# Nanobody variants against a bacterial spore coat protein

The surface covered by the nanobody lay on a bacterial spore coat protein and had two parts. One was helical and largely nonpolar, built from leucine, alanine, proline and tryptophan side chains together with an aspartate. The other was formed by loops, where methionine and proline were joined by polar and charged residues.

Target sequence: MSERAKVVAVVQARMSSERLPGKVLMPLAGRPALWHIIERLKRVSQIDEIIIATSDRTDDDPIEALVSWLNTPGVRLFRGSRDDVLSRFYLALAQTEAEVVVRITGDTPLICVEHLERMLTHLLQSDAIGVDGHFARTGLTLGFGSEAYRVSALVDAHLLAMRPEEREHVTLFIKERPRVYPVEYLKPDPALCSEFRLTMDYPEDYALLREIYDALYRPGDIVDCRRVLEWLHRRPDLVERNAHCLQRSAR

Starting nanobody (VHH, 119 residues): EVQLVESGGGLVQAGGSLRLSCAASGFMVPLFSMGWYRQAPGKQRVVVASISLSGSTDYANSVKGRFTISRDNAKNTVYLQMNSLKPEDTAVYYCARIMKIEGGDYISWGQGTQVTVSS

Residues were numbered sequentially along each chain, without an antibody numbering scheme. In the starting design, CDR1 and CDR2 covered the helical part: binder M28 rested on target W69, binder L31 on target A65 and L66, binder F32 on target L25, and binder L53 on target D61 and P62. CDR3 met the loops through I101, E102 and Y106.

All structures were computed, and every statement about binding was a prediction drawn from a modeled interface, not a measurement. Each candidate carried one substitution in the binder and was compared with the baseline, the best design up to that point.

(1) L31G, in CDR1, was expected to reduce affinity sharply. The leucine had lain against A65 and L66 on a target helix, and with glycine in its place the model could not position the binder reliably. Glycine has no side chain to bury and also makes a loop more flexible, so either effect could have contributed. The starting design remained the baseline.

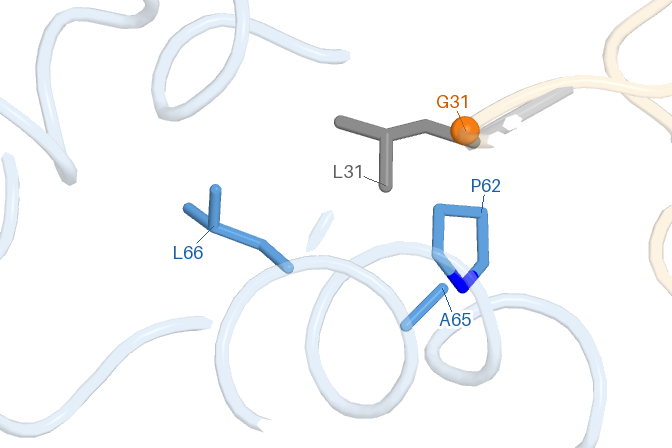
L31G overlaid on the baseline pose near target P62, A65 and L66, with the old side chain in gray, the new residue in orange and target residues in blue. These views use one predicted model apiece and draw its polar contacts as dashes; some don't hold up in repeat predictions, and the text doesn't count them.

(2) With F32L, also in CDR1, the nanobody was far less likely to bind, by the model. The phenyl ring had contacted target L25, whereas the leucine variant had no dependable binding geometry. Since both residues are hydrophobic, the position probably required the reach or flat face of the ring in addition to its nonpolar character. F32 was retained.

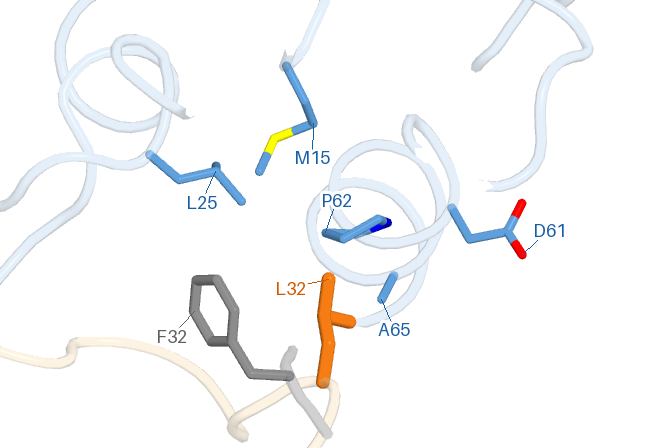
F32L overlaid on the baseline pose, with target M15, L25, D61, P62 and A65.

(3) The CDR2 substitution L53I was predicted to stabilize the complex. Isoleucine touched the same target residues as leucine, D61 and P62, while a new contact appeared between binder P30 in CDR1 and target W69. The two side chains are isomers, but isoleucine branches closer to the backbone, and that shape may have let the neighboring loop settle better against the helical surface. This candidate became the baseline.

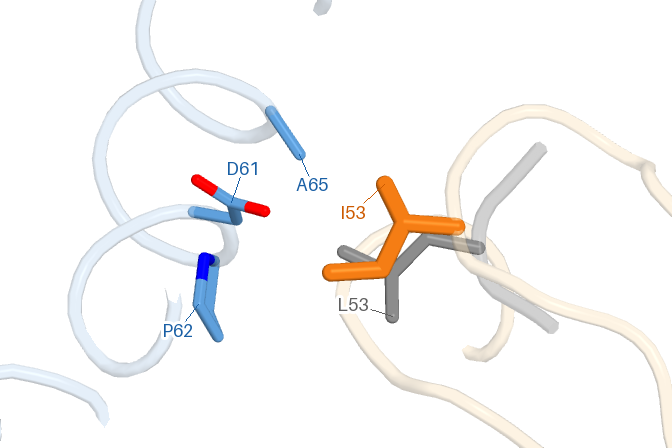
L53I beside target D61, P62 and A65.

(4) S33T, in CDR1, left predicted affinity essentially unchanged. Neither serine nor threonine made a consistent contact with the target, so the added methyl group apparently had nothing to engage or obstruct. The substitution was not carried forward.

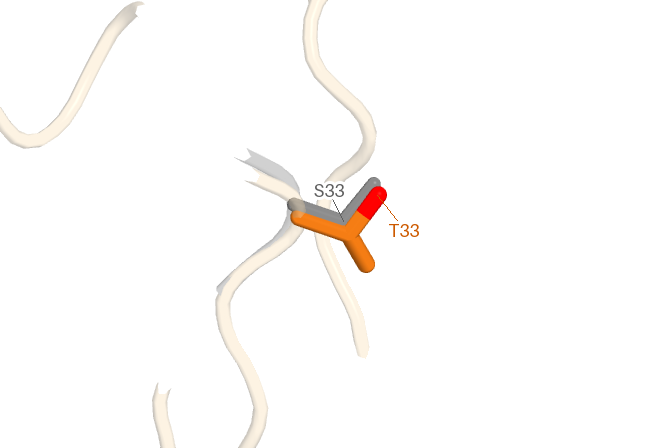
S33T, with no target residue near enough to be drawn.

(5) The candidate bearing G104K in CDR3 was expected to be a stronger binder. Position 104 had no persistent target contact as either glycine or lysine, and the differences appeared at nearby binder E102. That glutamate gained a contact with target S16 and lost a close approach to the like charge of target D59. The lysine may therefore have acted indirectly, by restricting the loop or by influencing the glutamate through its positive charge. G104K joined L53I in the baseline.

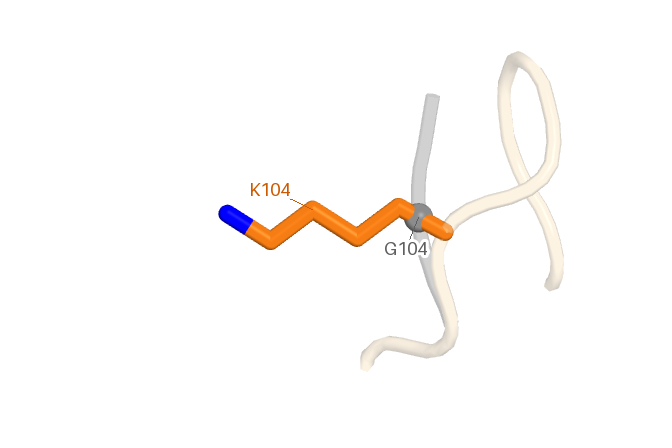
G104K, with no target residue within drawing range.

(6) E102Y, in CDR3, was predicted to destabilize the complex. The tyrosine kept the contacts with target S16 and R82 and the backbone hydrogen bond to target D59, and it added a hydrogen bond to S16. It could not, however, replace the salt bridge between the glutamate and R82. The charge pair seemed to be worth more than the new hydrogen bond, and E102 was kept.

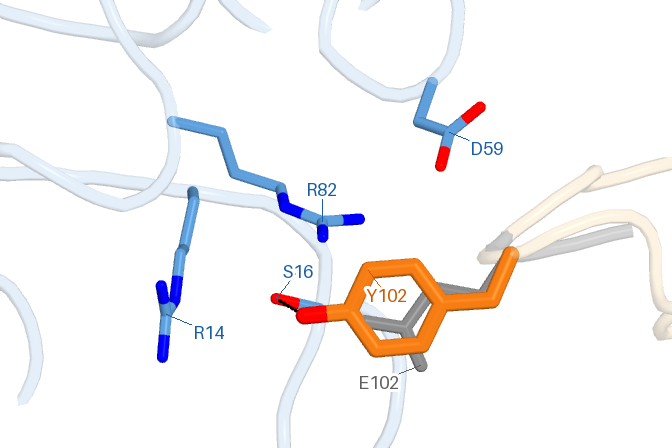
E102Y among target R14, S16, D59 and R82.

(7) L31Y, in CDR1, yielded what was expected to be a much weaker binder. In place of leucine's fit against target A65 and L66, the model gave no trustworthy arrangement of the two proteins. Tyrosine is larger, more rigid and tipped with a hydroxyl. Taken with the glycine result, this suggested a site suited to a nonpolar side chain of intermediate size. The baseline did not change.

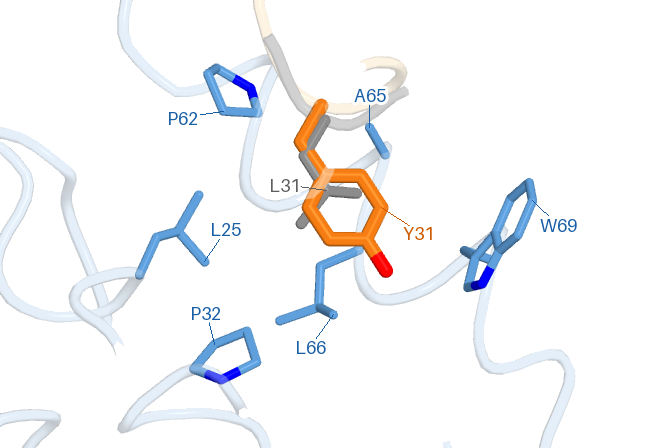
L31Y with target L25, P32, P62, A65, L66 and W69.

(8) After Y106F in CDR3, the nanobody was about as likely to bind as the baseline, by the model. Both rings lay against target P21, a common type of pairing between an aromatic residue and proline. The contact appeared to depend on the ring, with little contribution from the hydroxyl. Tyrosine stayed in the baseline.

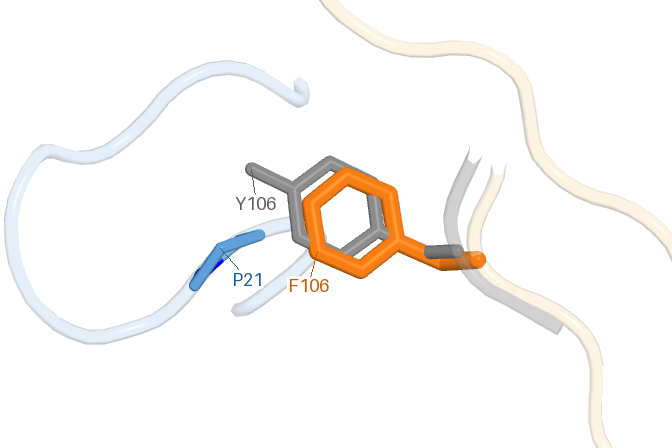
Y106F next to target P21.

(9) A large loss of affinity was predicted for L31R in CDR1. The leucine contacts with target A65 and L66 gave way to a complex that could not be modeled with confidence. Those target side chains offer no partner for a positive charge, and arginine is much longer than leucine. This agreed with the preference for a medium-sized hydrophobic residue inferred from glycine and tyrosine, and L31 was retained.

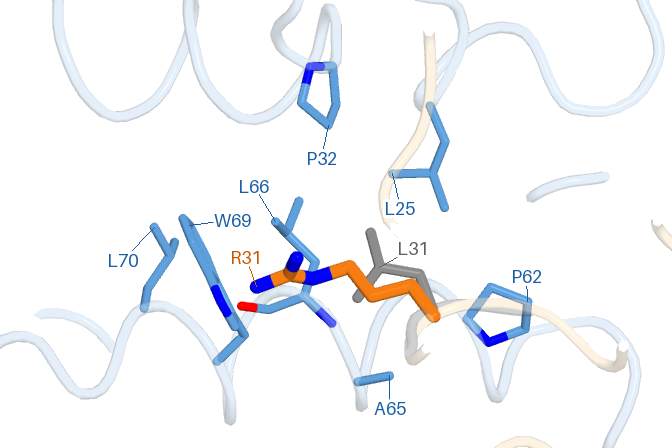
L31R overlaid on the baseline pose, with target residues including A65, L66, W69 and L70.

(10) G26S, in CDR1, was predicted neither to stabilize nor to destabilize the complex appreciably. Glycine had only grazed target P27, and serine made fuller contact with it. The added contact brought no evident benefit, perhaps because so small and polar a side chain buries little nonpolar surface. The serine was not adopted.

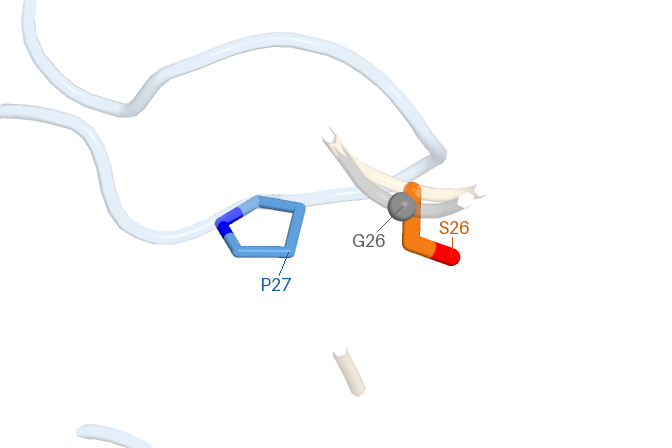
G26S alongside target P27.

(11) I101K, in CDR3, made binding far less likely, by the model. The isoleucine had nestled among M15, S16 and P21 in the target loops, but the lysine variant could not be placed with any certainty. A flexible, charged side chain would have to shed water to lie against methionine and proline, which probably made it a poor replacement for a branched hydrocarbon. The baseline kept I101.

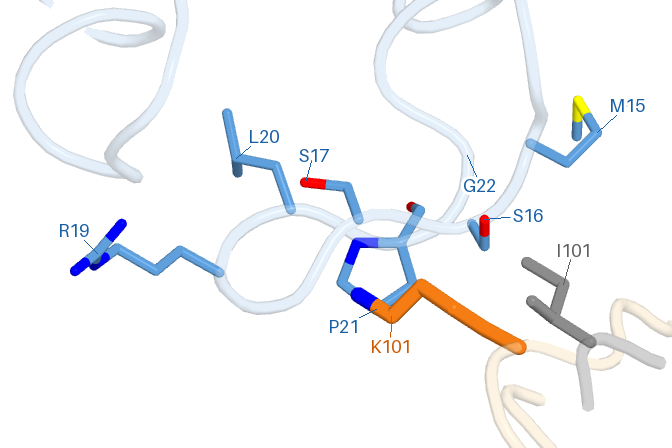
I101K overlaid on the baseline pose, with target residues including M15, S16, R19 and P21.

(12) At the same position, I101F was expected to reduce affinity greatly. Where isoleucine had fitted against target M15, S16 and P21, phenylalanine left the binding geometry unresolved. This substitution introduced no charge, so hydrophobicity alone appeared insufficient, and the site seemed also to select for a compact shape. The candidate was set aside.

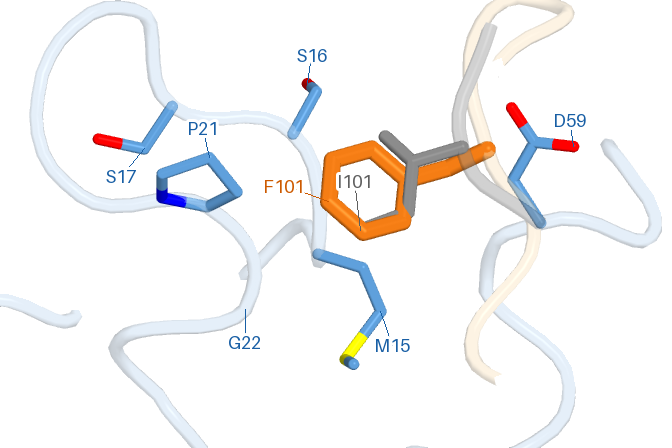
I101F with target M15, S16, S17, P21, G22 and D59.

(13) The M28T candidate, altered in CDR1, was expected to be a weaker binder. In the baseline, methionine spanned target P32 and W69, whereas threonine reached only W69. The shorter, more polar side chain presumably could not cover both nonpolar rings at once. M28 was retained.

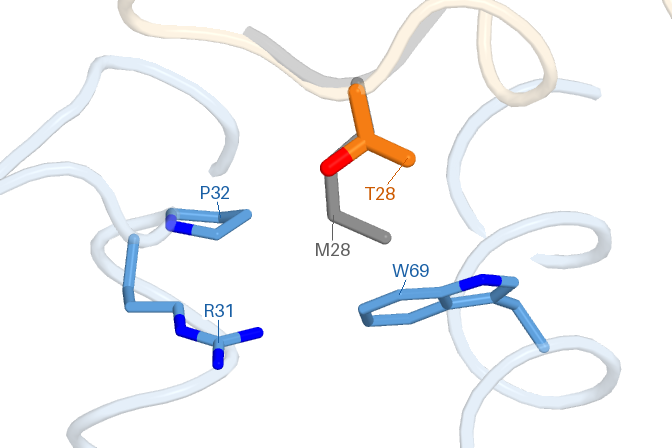
M28T near target R31, P32 and W69.

(14) I101Y, in CDR3, was predicted to destabilize the complex severely. No reliable binding mode replaced the one in which isoleucine met target M15, S16 and P21. Tyrosine shares the bulk of phenylalanine, and its hydroxyl evidently did not compensate, despite the serine nearby on the target. Lysine and both aromatic residues extend farther than isoleucine, so limited room was a plausible common cause. The baseline stood.

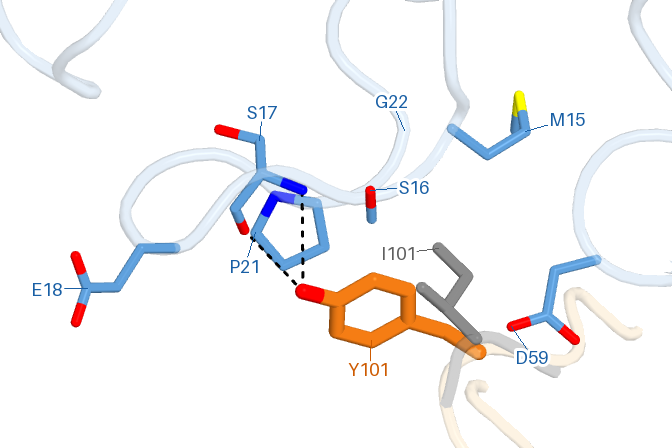
I101Y with target residues including M15, S16, E18, P21 and D59.

(15) With M99K in CDR3, the nanobody was expected to be a far weaker binder. Methionine and lysine both made only glancing contact with target M15, P21 and G22, so the contacts did not explain the result. The methionine may have supported the shape of CDR3, or the lysine may have brought a charge into a sheltered, nonpolar space. The substitution was rejected.

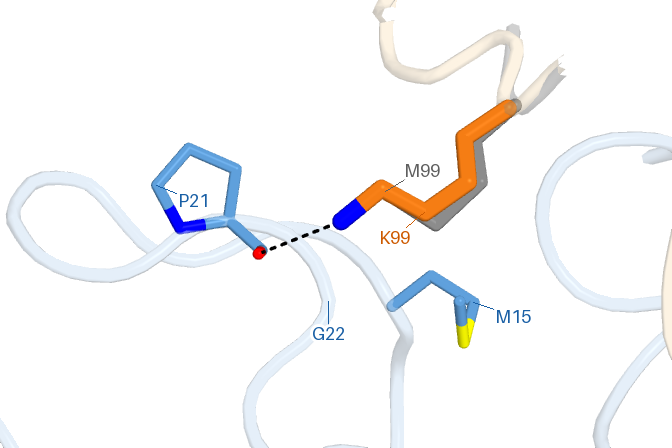
M99K beside target M15, P21 and G22.

(16) I53F, in CDR2, was expected to reduce affinity. Phenylalanine preserved the contact with target D61 but exchanged target P62 for A65. The larger ring appeared to sit at a different point along the helix, where it did not make up for the lost proline contact. The model thus preferred isoleucine to both leucine and phenylalanine, and I53 stayed.

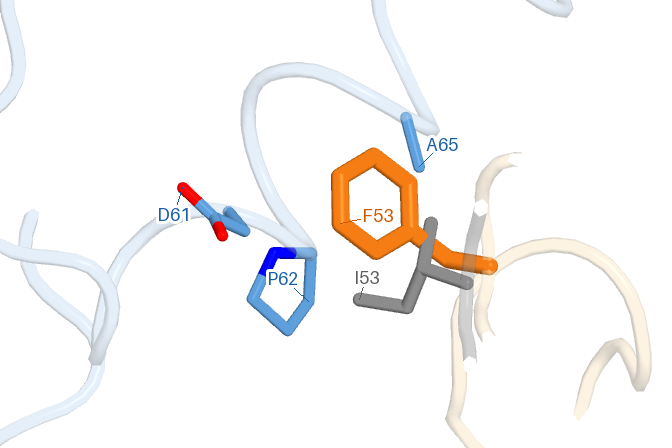
I53F with target D61, P62 and A65.

(17) The model rated F32V, in CDR1, as much less likely to bind. Phenylalanine had rested against target L25, which the short valine side chain only brushed. Together with the leucine result, this supported the inference that smaller aliphatic residues could not fill the space occupied by the ring. The baseline was unchanged.

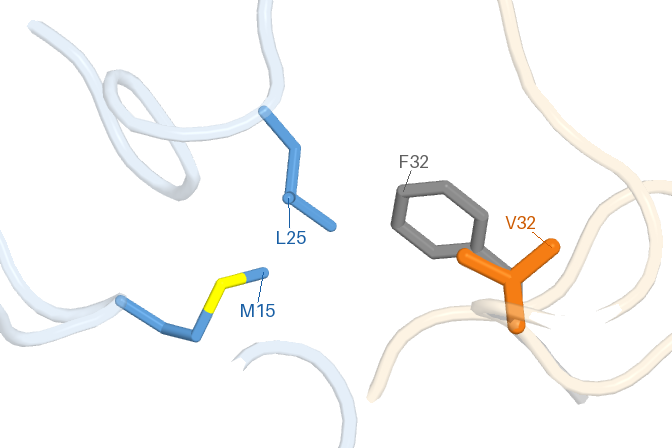
F32V near target M15 and L25.

The best design overall was candidate 5, which carried L53I and G104K. It was expected to be a much stronger binder than the starting design, and its interface was modeled with confidence.

Final sequence: EVQLVESGGGLVQAGGSLRLSCAASGFMVPLFSMGWYRQAPGKQRVVVASISISGSTDYANSVKGRFTISRDNAKNTVYLQMNSLKPEDTAVYYCARIMKIEGKDYISWGQGTQVTVSS

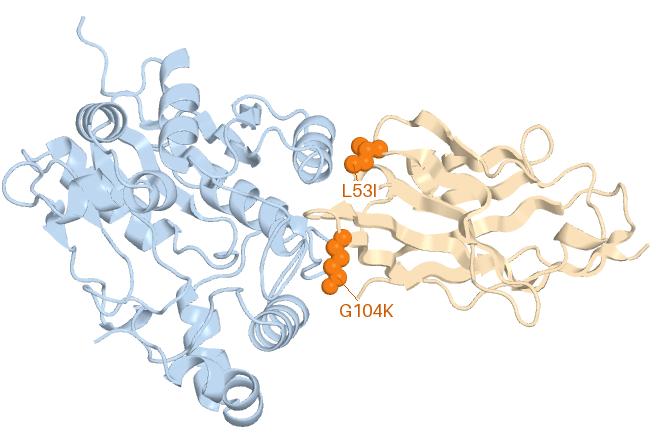
The whole final complex, with the target in pale blue, the binder in pale orange and the side chains introduced by L53I and G104K as orange spheres.

On the helical part of this target, the predictions favored hydrophobic side chains of closely matched size. These were a leucine at binder position 31 against target A65 and L66, a phenyl ring at 32 against target L25, and an isoleucine at 53 against target D61 and P62. At binder position 28 they favored a side chain long enough to bridge target W69 and the loop residue P32, as methionine did.

On the target loops, the predictions favored a compact, branched hydrophobic residue at binder position 101 against target M15, S16 and P21, and a glutamate at 102 to pair with target R82. Either tyrosine or phenylalanine served at binder position 106, over target P21. The binder's M99 and K104 were also preferred despite little or no direct contact, while the small changes at its positions 26 and 33 made no clear difference.

The changes to avoid in the binder, by the model, were positive charge at 31, 99 or 101, aromatic bulk at 31, 53 or 101, smaller side chains at 28, 31 or 32, and loss of the salt bridge at 102.